The target was a SpoVG family protein from Fibrobacter. The site addressed by the binder, a 119-residue nanobody, comprised one face of a helix together with neighbouring strands and a loop. All structures and effects on binding described here were predicted by computation, and none was measured.

Target sequence: MMDGIPLSVSVKPVRTMGDVLGFATADVGGIVRLRSIRVRQTPTGRIYAEFPHVPGGRNGDYYHALDSRFAFRLDRACAAAYRQAIAEEAERKNYTEQP

Starting nanobody sequence: QVKLQESGGGLVQPGESLTLSCAVSVRGLPVFLMGWYRQAPGKQREMVASIWIDGHPEYLDSVKGRFTVSRDNTKNTVKLQMNSLKPEDTAIYYCNAIILVDGRFKRYWGQGTQVTVSS

Modelled complex:
Amino acid sequence: MMDGIPLSVSVKPVRTMGDVLGFATADVGGIVRLRSIRVRQTPTGRIYAEFPHVPGGRNGDYYHALDSRFAFRLDRACAAAYRQAIAEEAERKNYTEQP
Amino acid sequence: QVKLQESGGGLVQPGESLTLSCAVSVRGLPVFLMGWYRQAPGKQREMVASIWIDGHPEYLDSVKGRFTVSRDNTKNTVKLQMNSLKPEDTAIYYCNAIILVDGRFKRYWGQGTQVTVSS
Repeated sequence: MMDGIPLSVSVKPVRTMGDVLGFATADVGGIVRLRSIRVRQTPTGRIYAEFPHVPGGRNGDYYHALDSRFAFRLDRACAAAYRQAIAEEAERKNYTEQP
Repeated sequence: QVKLQESGGGLVQPGESLTLSCAVSVRGLPVFLMGWYRQAPGKQREMVASIWIDGHPEYLDSVKGRFTVSRDNTKNTVKLQMNSLKPEDTAIYYCNAIILVDGRFKRYWGQGTQVTVSS
């Protein structure tokens, strides 16, 4: 049962026009904290998690998931946390741009 | 300038269907969330259905199975297919969207379209 390990994700949205939507921090099992996870968007609009890459390197992650079920859970959790963070910001500031 | 324009409201009998549509006028900015709220007289505005830029939908429990939200990211339009309408669905339906403007995520609202379900 690969969904039994506790996973808690928070996302800090970025204020850019690019395909990087934010940065995630994930607490896994209450034991390990993964930081600097990029939350990105594909050209088709899908939201996914990208593990941090070695600076200047052409390949290689500082870390990554070895289990594909966990990787999928992390993607979904990052997308959900991003959506929640955006919604919370929009609710705190009910800016209505009226004509 | 961000503008939201609803269409498709009207008067129908119970059990009938309507499709609401909303066009979100914005240039060069992705629309992160598009959706529908409704407000009946004397009640608080409530979320009915929303759909995120990644296609993830959210629904009010009482409309699940009857209403379907969809979006067209090319045209920045959101549609609400409302089937099996009931008198309690009578309300003004407001399009809404979340857009990143001036470095902040802001929610924008349309002017509303009336949906009336009566025998």

Residues were numbered sequentially along each chain, without an antibody numbering scheme. In the starting model, binder F32 (CDR1), W52 (CDR2), I98 and F105 (both CDR3) surrounded I86 on the target helix, while binder D54 and R107 formed salt bridges with target R83 and E91, respectively. Each nanobody mutant was built on and compared with the current lead, initially this starting design.

## Mutant 1: P30I, I53L

P30I and I53L left predicted binding essentially unchanged. Neither residue at CDR1 position 30 held a contact with the target. In CDR2, I53 had grazed target Q41, G45 and I47, and leucine grazed only Q41. Neither substitution was kept.

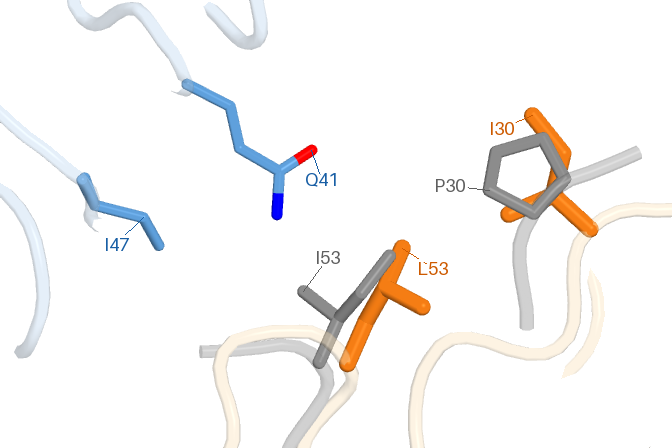
I53L and P30I with target Q41 and I47; old side chains are gray, new ones orange and target residues blue. Each close-up shows one of several predicted models, with close polar atoms joined by dashes; the discussion ignores those that don't recur across predictions.

## Mutant 2: L29I, I53L

Pairing L29I with I53L had no appreciable effect on predicted binding. CDR1 position 29 stayed out of the interface, and position 53 lost only marginal contacts. The starting design remained the current lead.

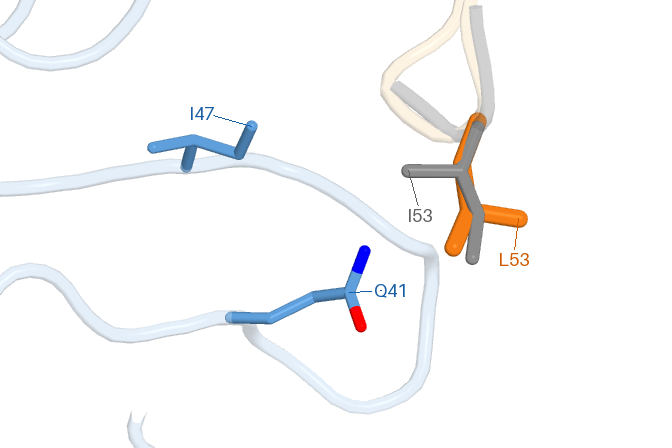
I53L beside target Q41 and I47.

## Mutant 3: F32L, E58N

F32L with E58N was predicted to strengthen binding. Leucine kept the packing on target I86 but lost that on Y82, while binder P30 gained a contact with target M17. The smaller side chain may have let CDR1 settle closer, although E58N, which made no stable contact, could have contributed indirectly. This mutant became the current lead.

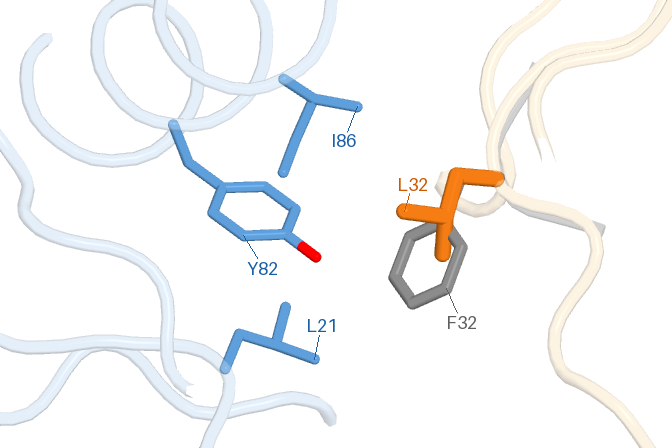
F32L with target L21, Y82 and I86.

## Mutant 4: G28S, I53L, R104P, F105Y

Together, G28S, I53L, R104P and F105Y greatly reduced predicted binding. The complex could not be modelled reliably. Binder F105 had lain against target P13, R15, I86 and E89, where an added hydroxyl might have fitted poorly, but no single cause could be isolated.

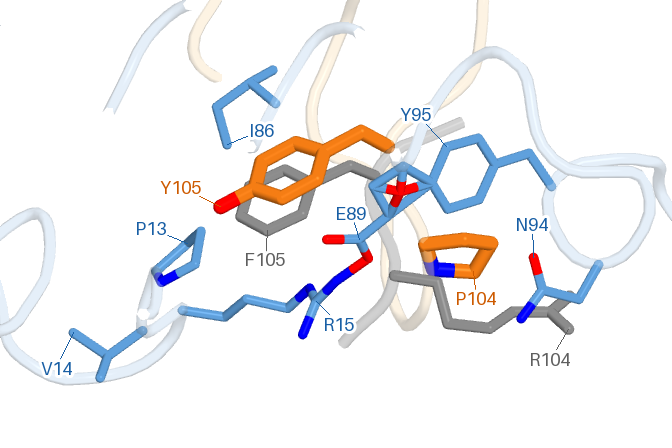
F105Y and R104P with target residues including P13, R15, I86 and E89.

## Mutant 5: N58E, R104G

Predicted binding was about the same with N58E and R104G, which were not retained. Position 58 again lacked a stable contact. Glycine removed a positive charge near target K93 and brushed R15 and E89, so relieving that repulsion brought no evident gain in this pairing.

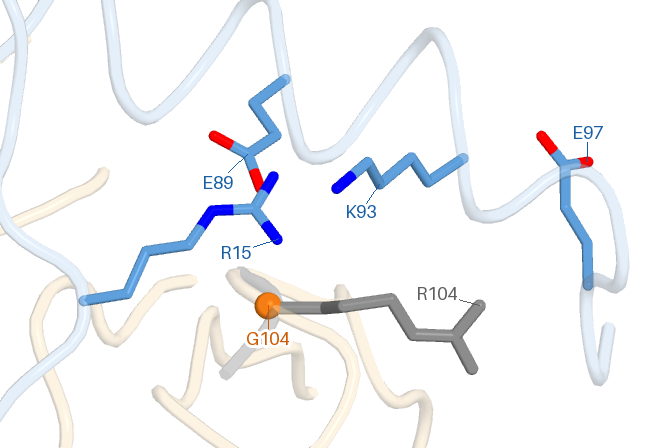
R104G near target R15, E89, K93 and E97.

## Mutant 6: G28T, L32E, L100T, G103E

The combination of G28T, L32E, L100T and G103E was expected to reduce affinity sharply. Binder E32 hydrogen-bonded to target Y82 but placed a carboxylate against nonpolar I86, probably at a desolvation cost. Packing was also lost between binder position 100 and target R15, and between binder P30 and target M17.

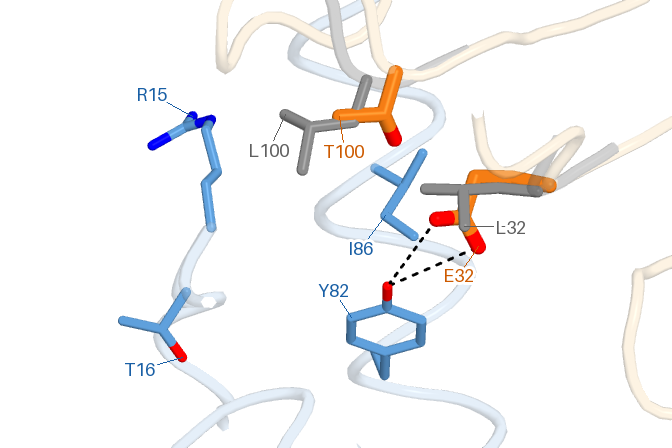
L32E and L100T with target R15, T16, Y82 and I86.

## Mutant 7: L32P, I53L

With L32P and I53L, predicted binding improved, and both were carried forward. Binder L53 packed against target L21, I47 and Y82 and formed a backbone hydrogen bond to Q41, while binder P32 contacted target Y82 and I86. Because I53L had made no such contacts alongside binder F32, the compact proline may have helped leucine reach this hydrophobic patch.

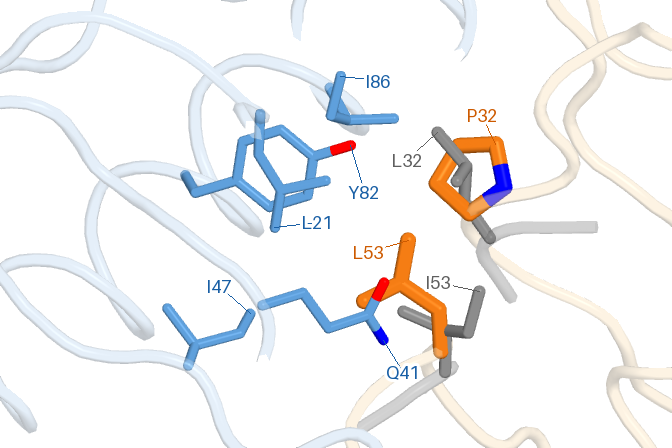
I53L and L32P with target L21, Q41, I47, Y82 and I86.

## Mutant 8: P32R, L53K, D54L, F105H

P32R, L53K, D54L and F105H were predicted to weaken binding severely. No dependable binding mode emerged. Plausible causes included placing charges at two hydrophobic contacts and removing the aspartate that had paired with target R83.

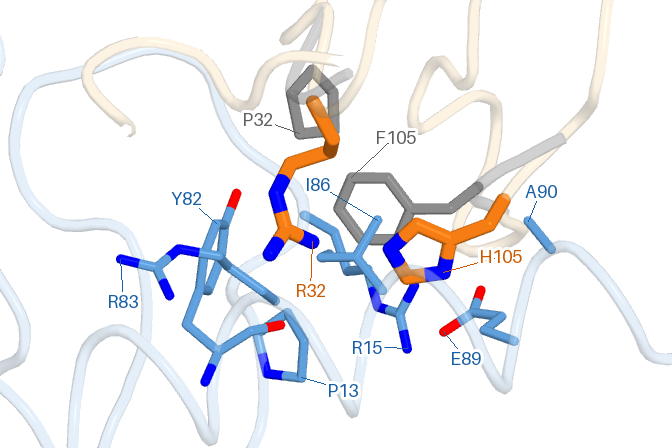
F105H and P32R superimposed on the current lead's pose, with target residues including R15, Y82, I86 and E89.

## Mutant 9: G28N, P30I, I99A, G103N

G28N, P30I, I99A and G103N were together expected to enhance affinity. Binder I30 extended the packing at target M17 to T16, and binder N103 rested against target R15. Binder N28 remained peripheral and A99 had no stable contact. Fuller coverage of the target loop was a likely explanation, though no substitution was tested alone. All four entered the current lead.

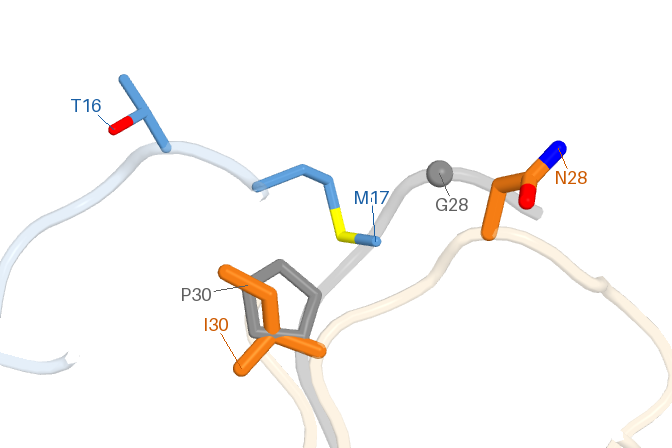
P30I and G28N beside target T16 and M17.

## Mutant 10: W52L, H56D

Introducing W52L and H56D strongly reduced predicted binding. Both original rings had packed against target R83, and the tryptophan also against I86. The nanobody adopted a different pose, with L52 on target A87 and E91 and binder D56 disengaged, suggesting that one or both rings had anchored CDR2.

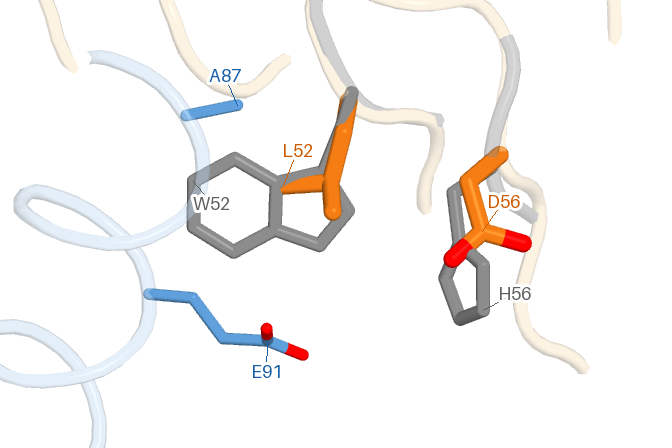
W52L and H56D with target A87 and E91, the old binder superimposed on the new pose.

## Mutant 11: H56R, L100M

H56R with L100M was predicted to weaken binding greatly, and the nanobody's placement became uncertain. Binder H56 and L100 had lain against target R83 and R15, respectively. An arginine beside R83 might have been repelled, although the methionine could also have contributed.

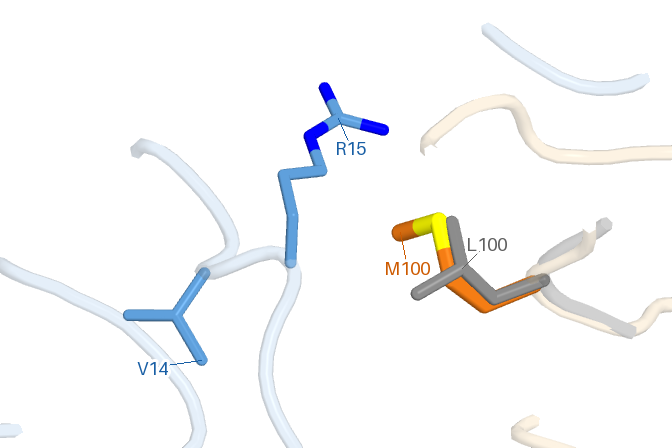
L100M overlaid on the current lead's pose, near target V14 and R15.

## Mutant 12: L53F, R104S

L53F and R104S reduced predicted binding. Phenylalanine still occupied the hydrophobic patch but lost the backbone hydrogen bond to target Q41, perhaps because of its bulk. Binder S104 contacted target K93, while binder I30 and F105 lost target T16 and P13, respectively.

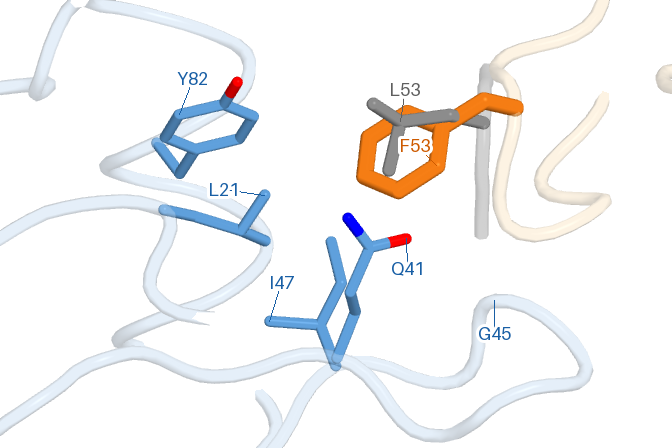
L53F among target L21, Q41, G45, I47 and Y82.

## Mutant 13: I98T, L100W, F105D, R107L

After I98T, L100W, F105D and R107L, expected affinity fell steeply. No reliable complex was obtained. These CDR3 substitutions made two hydrophobic partners of target I86 polar, introduced a negative charge near target E89 and removed the partner of target E91, any of which could have mattered.

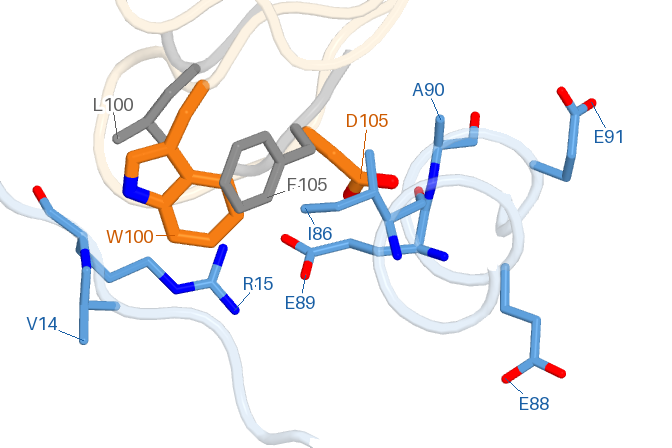
F105D and L100W overlaid on the current lead's pose, with target residues including R15, I86 and E89.

## Mutant 14: D54E, I98L, L100V, R104Y

D54E, I98L, L100V and R104Y caused a large reduction in predicted binding, leaving no trustworthy model to explain it. The first three preserved chemical character but altered side chains that had fitted against target I47, I86 and R15, respectively, so length and branching may have been important.

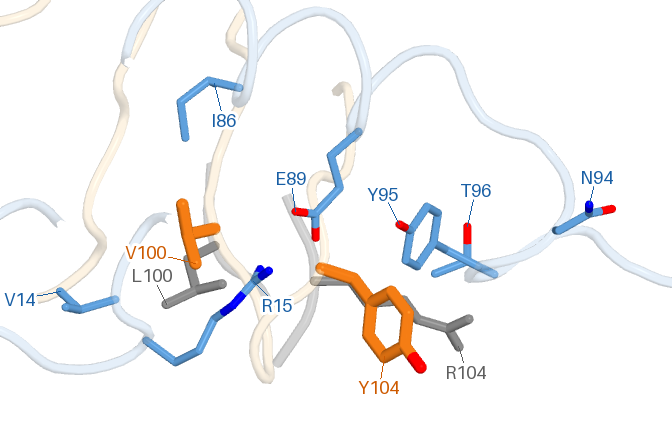
R104Y and L100V overlaid on the current lead's pose, with target residues including R15, E89 and N94.

## Mutant 15: I98V, F105M

I98V plus F105M was expected to reduce affinity substantially. The shorter valine no longer reached target I86 or A90, and methionine lost target P13, R15 and the backbone hydrogen bond to E89. The pose shifted, moving binder I30 from target T16 and M17 to L21. Bulk in CDR3 therefore appeared to help maintain the orientation.

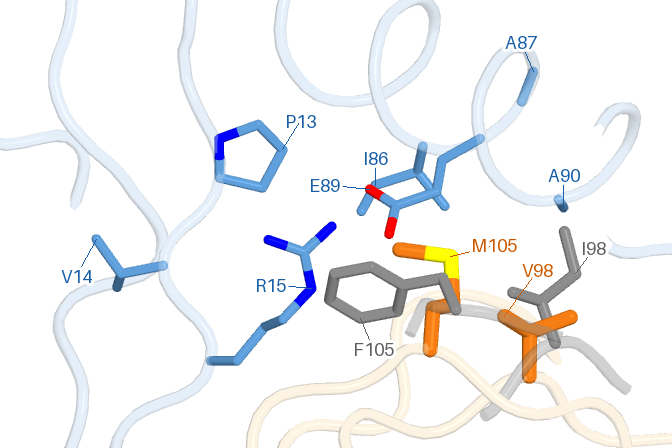
F105M and I98V with target residues including P13, R15, I86 and A90.

## Mutant 16: N28G, I30P, P32F, L53I

The reversions N28G, I30P, P32F and L53I greatly weakened predicted binding. Although binder F32 contacted target Y82 and I86, position 30 left the target loop, position 53 retained only target Q41, and binder I98 lost target I86. This supported a joint contribution from the CDR1 and CDR2 substitutions.

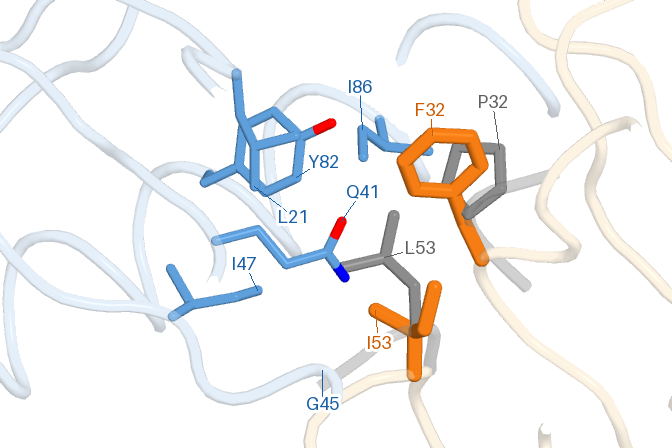
L53I and P32F with target residues including L21, Q41, Y82 and I86.

## Mutant 17: P32D, L100Y, N103K, R104S

With P32D, L100Y, N103K and R104S, predicted binding was much reduced. Binder D32 formed a salt bridge with target R15, but its charge lay against I86. Binder I30 lost target T16 and M17, L53 lost target L21, and position 103 lost target R15, apparently outweighing the new ion pair.

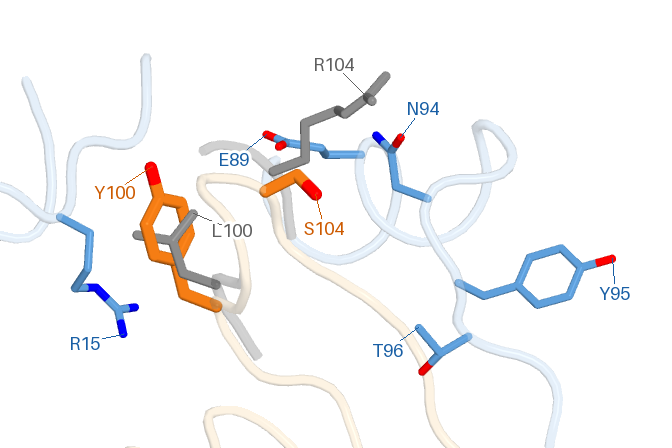
R104S and L100Y with target residues including R15, E89 and N94.

## Mutant 18: W52F, R104P

W52F and R104P were predicted to weaken binding. Phenylalanine preserved the packing on target R83 and I86, but the pose shifted. Despite some new CDR1 contacts, binder I30 lost target M17, I98 lost target I86, and L53 lost its hydrogen bond. Either the smaller ring or the constrained proline backbone could have been responsible.

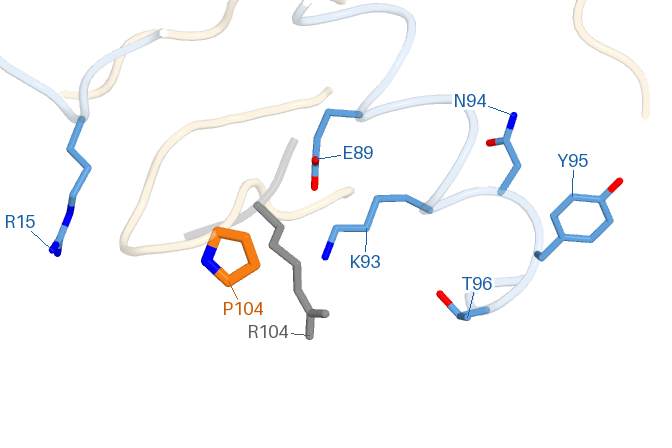
R104P with target residues including R15, E89 and K93.

## Mutant 19: I30P, P32L, L53I, N103R

Combining I30P, P32L, L53I and N103R lowered expected affinity. Binder R103 made a backbone hydrogen bond to target R15, and binder L32 added target Y82. These gains seemingly did not offset the withdrawal of position 30 from the target loop, position 53 from the hydrophobic patch and I98 from target I86.

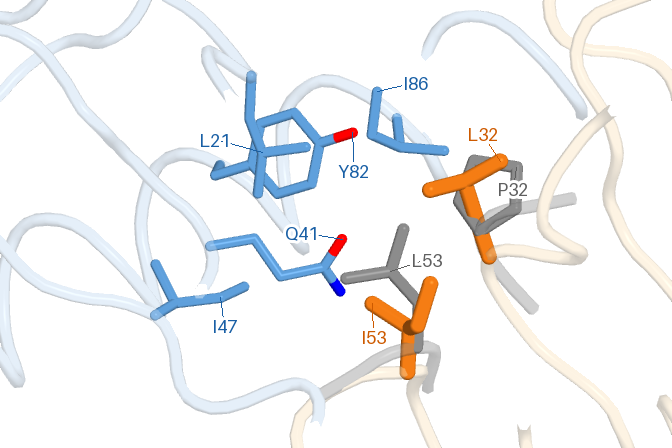
L53I and P32L with target L21, Q41, I47, Y82 and I86.

## Final design and target preferences

The best design was mutant 9, which differed from the start by G28N, P30I, F32P, I53L, E58N, I99A and G103N. Its predicted binding was greatly improved over the start, and its interface was modelled with confidence.

Final nanobody sequence: QVKLQESGGGLVQPGESLTLSCAVSVRNLIVPLMGWYRQAPGKQREMVASIWLDGHPNYLDSVKGRFTVSRDNTKNTVKLQMNSLKPEDTAIYYCNAIALVDNRFKRYWGQGTQVTVSS

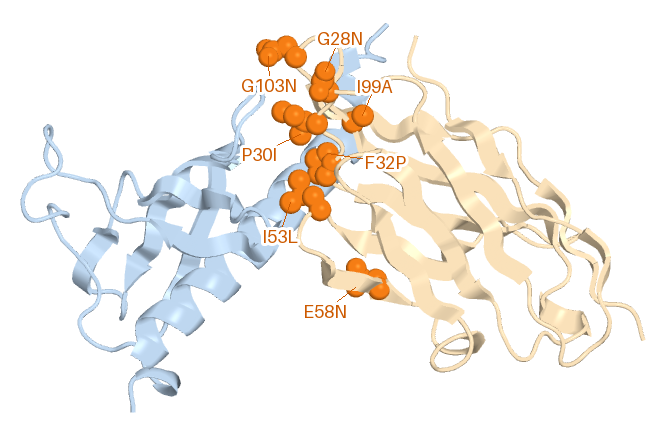
The final complex, with the target pale blue, the binder pale orange and side chains differing from the start as orange spheres.

The predictions favored hydrophobic packing around target I86, supplied by a compact P32, aromatic W52 and F105, and branched I98. They also favored binder L53, accompanied by P32, on the target's L21, I47 and Y82 patch, and binder I30, L100 and N103 along the target loop from R15 to M17. Acidic D54 and the H56 ring of the binder met target R83, while basic R107 paired with target E91.

Binder positions 58 and 104 tolerated some variation. Mutants with a charge at position 32, isoleucine or phenylalanine in place of L53, or smaller side chains at 52, 98 or 105 were disfavored, although these substitutions always came with others. New hydrogen bonds or salt bridges were not predicted to compensate for the accompanying loss of packing.